An arginine on a loop of quinone oxidoreductase from Bacilli lay at the centre of this binding site, contacted by two helices and the tail of a 64-residue minibinder.

Target sequence: MKSVEMKAFGDIDVLEIVDRKVPTVGNHDVRVKLHFAGVNAAETYIRQGGYAFFKPELPYTPGFDGAGVIEEVGREVTDLKVGDRVFIASALSKNATGTYAEEIVVSADGVRKLPDNNSFEEGAALGIPATAAYRALFQRGFLKSNERVLIHGASGGVGTLAVQMAKAHGAYVIGTAGTKEGMRKVKENGADIVLNHRSDNYLEEIKSVDLVIEMLANVNLEKDLLVLNQRGRIIIVGNRGELTFNPRLTMEKEADIRGIAVWNATKDENEESLNEIQIMLEKGELHPEIGSIYSMENVREAQDDLVNKPSNGKMLLKV

Starting binder: MEYLNDPNLSLEEKLEIGEQDFSRKYKAAGEADKDAVLDEMDAILEAANAQGLTAEELDPDEGF

Here is the predicted structure of the unmutated complex.
Amino acid sequence: MKSVEMKAFGDIDVLEIVDRKVPTVGNHDVRVKLHFAGVNAAETYIRQGGYAFFKPELPYTPGFDGAGVIEEVGREVTDLKVGDRVFIASALSKNATGTYAEEIVVSADGVRKLPDNNSFEEGAALGIPATAAYRALFQRGFLKSNERVLIHGASGGVGTLAVQMAKAHGAYVIGTAGTKEGMRKVKENGADIVLNHRSDNYLEEIKSVDLVIEMLANVNLEKDLLVLNQRGRIIIVGNRGELTFNPRLTMEKEADIRGIAVWNATKDENEESLNEIQIMLEKGELHPEIGSIYSMENVREAQDDLVNKPSNGKMLLKV
Amino acid sequence: MEYLNDPNLSLEEKLEIGEQDFSRKYKAAGEADKDAVLDEMDAILEAANAQGLTAEELDPDEGF
């Protein structure tokens, strides 16, 4: 089968198309014929070798997210069968063979049925972004209905799904974006208020919030504390540097500041998140935005464009 | 937007000038005029991208 492989960490040139043996299915695994793989920013960092939360052994096939049809099930697998349409969330899967390939072998716990009303493209756009959004809102953020939530940086893969999830849960959703198209996306995904975070006065329009989902904490953490209600929570999803801040700001609000990393979820947390994501899909509450689709042969261009070009939805590989 | 072509300004300095101009105009705009101000900011971002700033550098809040 064709797959993407890297034999060294480095620039996009390390990504090569290889022909390799179809992996064997263990007792708790499934084999999936992939239609699409999701492309995440984390994969570009992993390729470079400096990612804080995951460093693979080489040679390595990238990719955690995908969607397709089950071709084989292990003897201990009871909840999935051959011919099932599925989405793959393999970030926590020990021994997953990678989604940048025609087929993947993965533990059944990293796989859920994809409802007929969702495309394989939508299924491939879920894995990391959907689990990050769910964990931030509900497992670490404890979002309640009728609370006010700020999604700080809301037009990306995590942010748009967080808007959909928070709105479906009955929250009042404030989202920010840095472009006109980003603001349109945030509104269309269900935000009650959309603000442009390039404006120097947008914090005044937020008023106050109970929960912040933060995509760039090294820039925004003090801003988040300023708009936070008493005993509110800030969940750090994204960060690109160090900061110095006044710790007294946390005392004034009796605030919680918490982080998430998809790779640090417990088994029970990951099980819950995937089950709840599947329920939201069945209810029609989650529809990921799909952007550019590249052939697997163009994986180098895909990862280069992910960093260098503006995005209008989740980047996918057609495998 | 003559500053976008100034050879004495770095790309980051050009973006900073554009964002300050955007903030002033956006704050002052009535609802009917906000779309045009947003279009102008988007054009500044597009010009900066064409001159070598990556999409990630231009919009770091949206990198997930």
């Amino acid at each position: 089968m064709k797959s993407v492989e890297m034999k060294a960490f480095g620039d996009i040139d390390v990504l090569e198309i290889v022909d390799r043996k179809v992996p064997t299915v263990g007792n708790h695994d499934v084999r999936v014929k992939l239609h699409f793989a999701g492309v995440n920013a984390a994969e570009t960092y992993i390729r470079q070798g400096g990612y804080a939360f995951f460093k693979p052994e080489l040679p390595y096939t990238p990719g955690f997210d995908g969607a397709g049809v089950i071709e084989e099930v292990g003897r201990e697998v009871t909840d999935l069968k051959v011919g099932d349409r599925v989405f793959i969330a393999s970030a926590l899967s020990k021994n997953a063979t990678g989604t940048y390939a025609e087929e993947i072998v993965v533990s059944a716990d990293g796989v859920r049925k994809l409802p007929d009303n969702n495309s394989f493209e939508e299924g491939a756009a879920l894995g990391i972004p959907a689990t990050a959004a769910y964990r931030a809102l509900f497992q670490r953020g404890f979002l309640k209905s009728n609370e006010r939530v700020l999604i700080h940086g809301a037009s990306g893969g995590v942010g748009t799904l967080a808007v959909q999830m928070a709105k479906a849960h009955g929250a009042y959703v404030i989202g920010t974006a840095g472009t006109k198209e980003g603001m349109r996306k945030v509104k269309e995904n269900g935000a009650d208020i959309v603000l442009n975070h390039r404006s120097d006065n947008y914090l005044e329009e937020i008023k106050s919030v109970d929960l912040v989902i933060e995509m760039l904490a090294n820039v925004n953490l003090e801003k988040d504390l300023l708009v936070l209600n008493q005993r509110g929570r800030i969940i750090i999803v994204g960060n690109r540097g160090e900061l110095t801040f006044n710790p007294r700001l946390t005392m004034e609000k009796e605030a919680d500041i918490r982080g998430i990393a998809v790779w640090n979820a417990t088994k029970d947390e990951n099980e819950e998140s995937l089950n709840e994501i599947q329920i939201m899909l069945e209810k029609g509450e989650l529809h990921p935005e799909i952007g550019s689709i590249y052939s697997m042969e163009n994986v180098r261009e895909a990862q280069d464009d992910l960093v260098n070009k503006p995005s209008n939805g989740k980047m996918l590989l057609k495998v | 937007m003559e500053y976008l072509n100034d050879p004495n300004l770095s790309l980051e300095e050009k973006l900073e000038i554009g964002e300050q101009d955007f903030s002033r105009k956006y704050k002052a705009a009535g609802e009917a005029d906000k779309d045009a101000v947003l279009d102008e900011m988007d054009a500044i971002l597009e010009a900066a991208n064409a001159q070598g700033l990556t999409a990630e550098e231009l919009d770091p809040d949206e990198g997930f």

That arginine was the target's Arg198. All structures and binding outcomes described here were predicted by computer, not measured. Each design added one mutation to the baseline, the best design up to that point.

## Leu45 to Tyr

The Leu45 to Tyr substitution sharply reduced predicted affinity. Leucine, on the binder's second helix, had packed against the target's Arg198. With tyrosine, no reliable binding arrangement emerged, so poor accommodation of the ring was only a possibility.

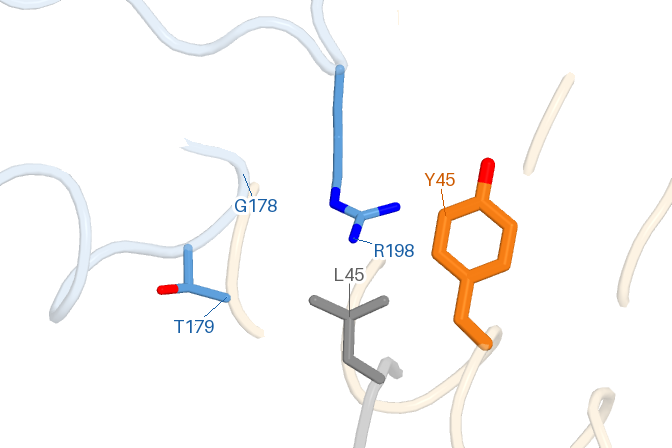
Leu45 to Tyr, overlaid on the earlier pose, with the old side chain gray, the new one orange, and target Gly178, Thr179 and Arg198 blue. Only one of the repeated predictions is pictured each time, with dashes for its possible hydrogen bonds; the text counts only contacts that most of the models share.

## Lys27 to Gln

As far as predicted binding went, Lys27 to Gln was about neutral. Both side chains rested against the target's Asn201 from the first helix, suggesting that this contact needed no positive charge. Lysine stayed.

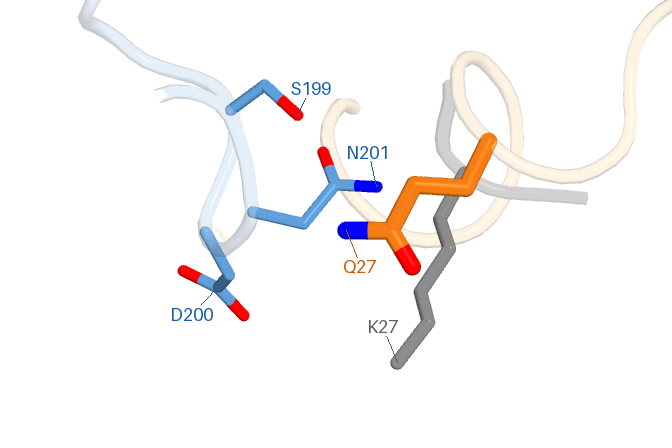
Lys27 to Gln beside target Ser199, Asp200 and Asn201.

## Asp61 to Met

Modelling Asp61 to Met suggested better binding. In the binder's tail, aspartate had lain against the target's His197 and Leu216. Methionine kept those neighbours and also reached His152 and Gly153. A flexible, nonpolar chain probably filled this space without the cost of shielding a charge from water. This design became the baseline.

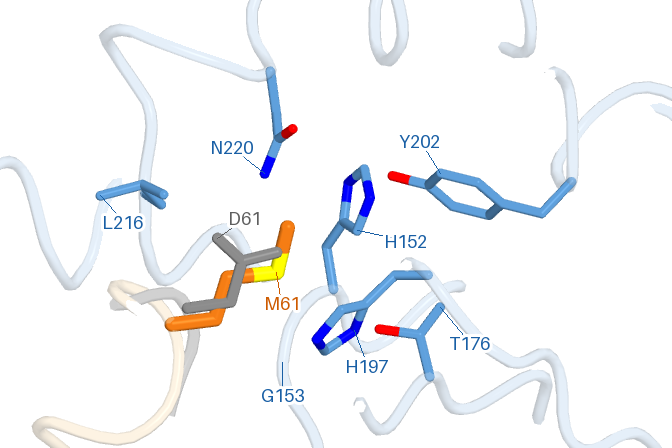
Asp61 to Met among target His152, Gly153, His197 and Leu216.

## Leu38 to Gln

Introducing Leu38 to Gln greatly decreased predicted affinity. From the second helix, leucine had packed against the target's Lys180 and Met183, whose carbon-rich chains make natural partners for it. A polar amide may have suited them poorly, but the variant could not be placed on the target with confidence.

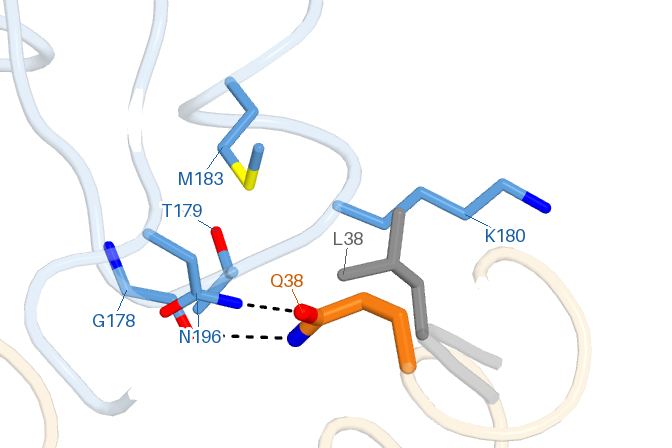
Leu38 to Gln near target Lys180 and Met183.

## Gly63 to Phe

Gly63 to Phe seemed to leave predicted affinity higher. The tail glycine had only grazed the target's Ala41 and Arg240, whereas phenylalanine packed against Ala41 and Val307, plausibly covering an unused hydrophobic patch. Elsewhere, the binder's Ser23 and Asp59 gained packing contacts, while its Met61 lost touch with target Gly153. The baseline now carried Met61 and Phe63.

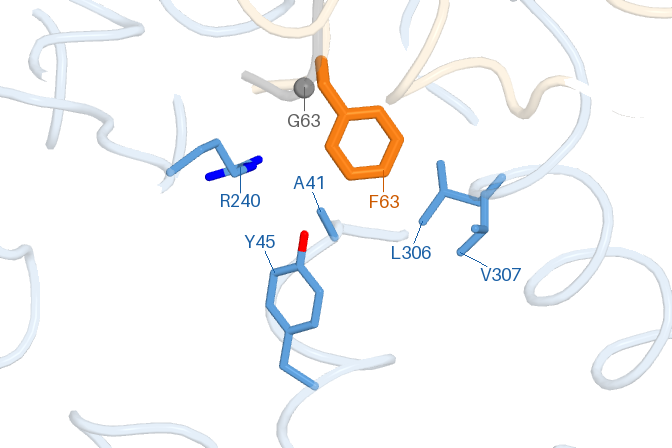
Gly63 to Phe with target Ala41, Arg240 and Val307.

## Asp59 to Asn

The Asp59 to Asn substitution reduced predicted affinity. This tail aspartate had formed a salt bridge with the target's Arg198, packed against it and hydrogen-bonded to His197. Asparagine managed only a hydrogen bond to Arg198, and the binder's Glu62 lost its bonds to the target backbone at Ser155 and Gly156. The charge likely helped position the tail, and aspartate was retained.

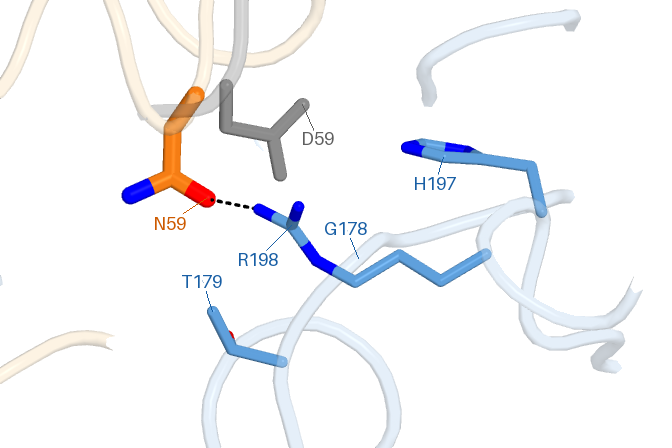
Asp59 to Asn facing target His197 and Arg198.

## Leu45 to Tyr with Met61 and Phe63

For predicted binding on this newer baseline, Leu45 to Tyr was strongly detrimental. Tyrosine packed against the target's Arg198, as leucine had, and added a hydrogen bond to it. However, the binder's Ser23, Tyr26 and Lys27 each lost packing against the target, despite gains at its Asp42 and Glu56. The ring may have unsettled the first helix.

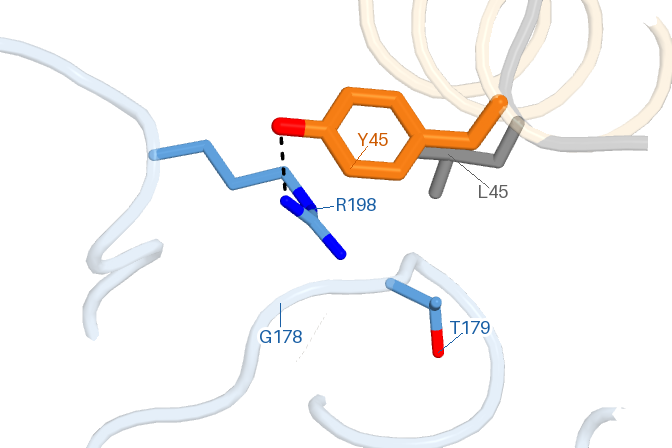
Leu45 to Tyr beside target Gly178, Thr179 and Arg198.

## Leu58 to Phe

Modelling Leu58 to Phe suggested much poorer binding. This tail residue had contributed a hydrogen bond from its backbone to the target's Arg198. Phenylalanine preserved it and added packing against Thr179 and Pro310, but the binder's Thr54 and Ala55 lost contacts with target Asn308, including a bond between backbones. The added bulk perhaps displaced the start of the tail.

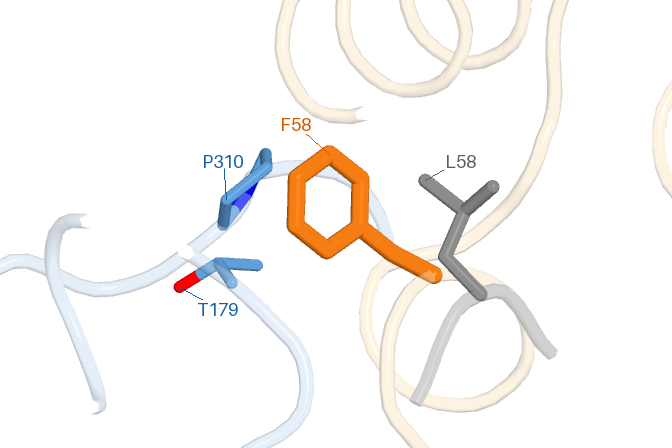
Leu58 to Phe near target Thr179 and Pro310.

## Met61 to Tyr

Introducing Met61 to Tyr decreased predicted affinity. Tyrosine kept methionine's packing against the target's His152, His197 and Leu216, reached Gly153 and hydrogen-bonded to Asn220. Meanwhile, the binder's Asp59 lost its bond to target His197 and its packing on Arg198. The rigid ring apparently fitted at its neighbour's expense, so methionine remained.

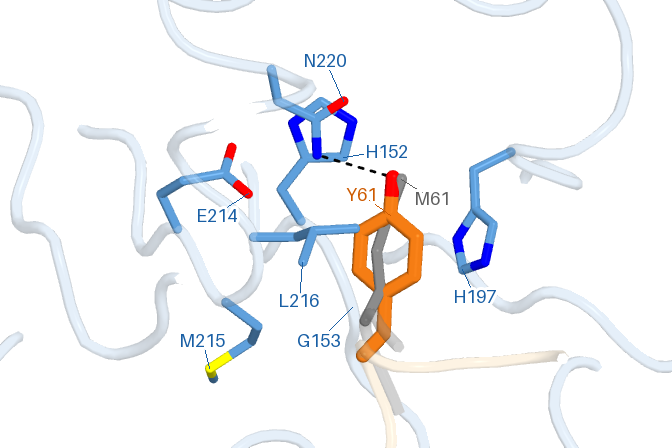
Met61 to Tyr among target His152, His197, Leu216 and Asn220.

## Ala48 to Leu

Ala48 to Leu appeared to leave predicted affinity higher. Neither side chain on the second helix touched the target consistently, although the binder's Glu19 gained packing against target Arg198. Leucine may have steadied the binder's own fold, but the contacts did not settle the cause. Leu48 joined the baseline.

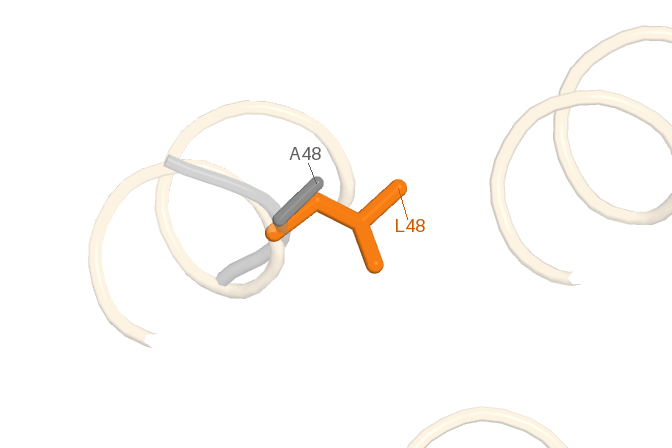
Ala48 to Leu, with no target residue close enough to be drawn.

## Leu45 to Phe

The Leu45 to Phe substitution reduced predicted affinity. Phenylalanine kept leucine's contact with the target's Arg198 and extended to Pro310, but the binder's Glu19 no longer packed against Arg198. Since tyrosine had also fared poorly, ring bulk seemed a likelier problem than the hydroxyl alone.

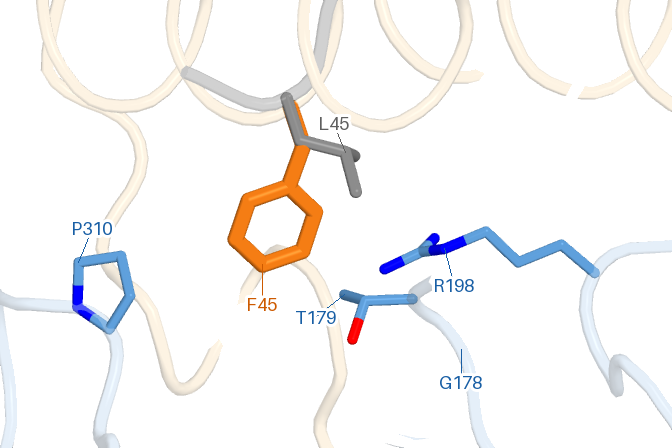
Leu45 to Phe with target Arg198 and Pro310.

## Leu58 to Asp

In terms of predicted binding, Leu58 to Asp was highly detrimental. The pose shifted, and residue 58 traded its backbone bond to the target's Arg198 for contacts with Gly153 and Ser155. The binder's Ala55 lost its backbone bonds to target Val307 and Asn308. As both phenylalanine and aspartate disturbed this stretch, leucine probably helped hold the tail in shape.

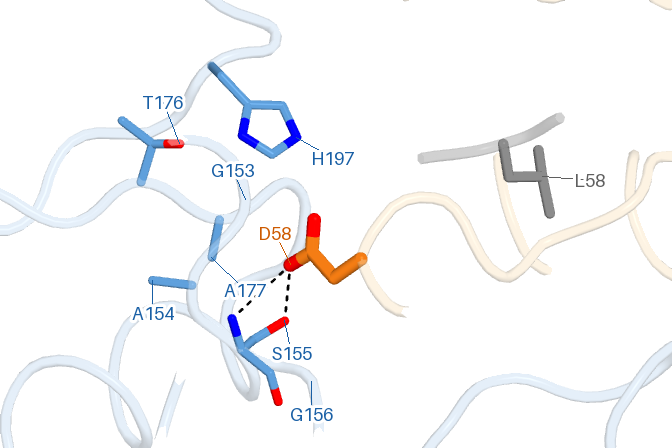
Leu58 to Asp near target Gly153 and Ser155, with the old binder overlaid on the new pose.

## Phe22 to Glu

Modelling Phe22 to Glu suggested poorer binding. From the first helix, phenylalanine had covered the target's Asn196, Arg198 and Ser199. Glutamate made no lasting target contact, even with an opposite charge nearby. This spot apparently rewarded a broad packing surface more than another acid.

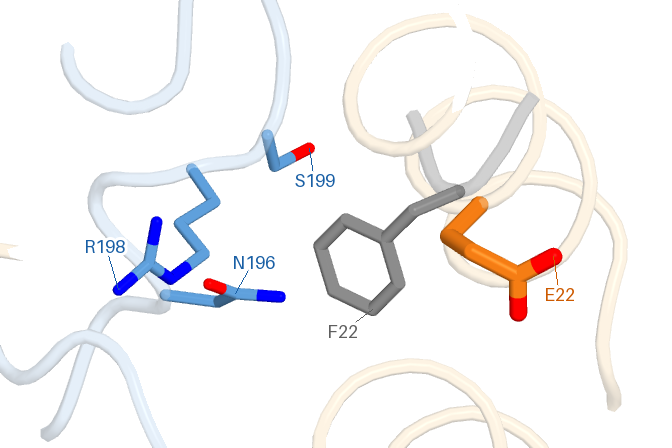
Phe22 to Glu beside target Asn196, Arg198 and Ser199.

## Ala55 to Glu

Introducing Ala55 to Glu decreased predicted affinity. Like alanine, glutamate in this tail position formed backbone bonds with the target's Val307 and Asn308 and packed against Lys309 and Pro310, without gaining a salt bridge. The binder's Asn49 lost its packing on target Pro310, but so small a change did little to explain the result.

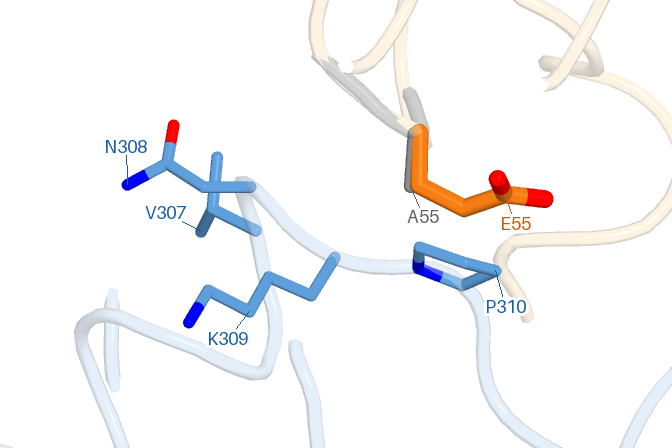
Ala55 to Glu along target Val307, Asn308, Lys309 and Pro310.

## What the predictions favored

The best design combined Asp61 to Met, Gly63 to Phe and Ala48 to Leu. It was predicted to bind far better than the starting binder, with a confidently modelled interface.

Final binder: MEYLNDPNLSLEEKLEIGEQDFSRKYKAAGEADKDAVLDEMDAILEALNAQGLTAEELDPMEFF

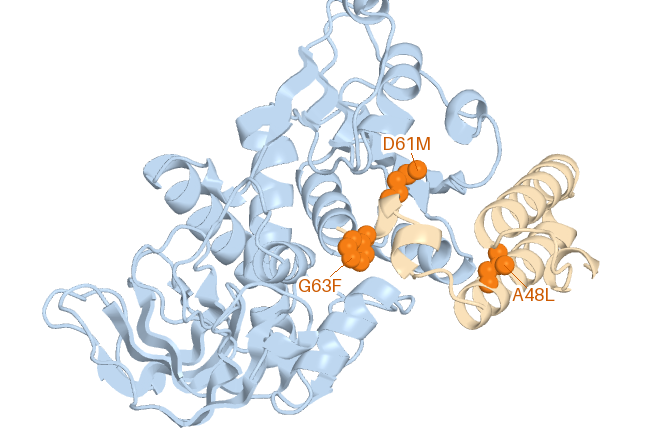
The final complex, with the target pale blue, the binder pale orange and the changed side chains as orange spheres.

Around the target's Arg198, the predictions favored a binder with an acid at 59, an aromatic ring at 22 and leucine at 45, alongside the salt bridge from Glu19. They preferred leucine at 38 against target Lys180 and Met183, flexible methionine at 61 beside His197 and Leu216, and phenylalanine at 63 on Ala41 and Val307. Alanine at 55 and leucine at 58 suited the tail's backbone bonding, while leucine at 48 helped without steady target contact.

The predictions argued against rings at binder positions 45 and 58, tyrosine at 61, acids at 22, 55 and 58, and amides at 38 and 59. Added contacts often came at the cost of existing ones, so the modelled site favored side chains that filled free space while preserving the network around Arg198 and the backbone bonds to the target's Val307 and Asn308.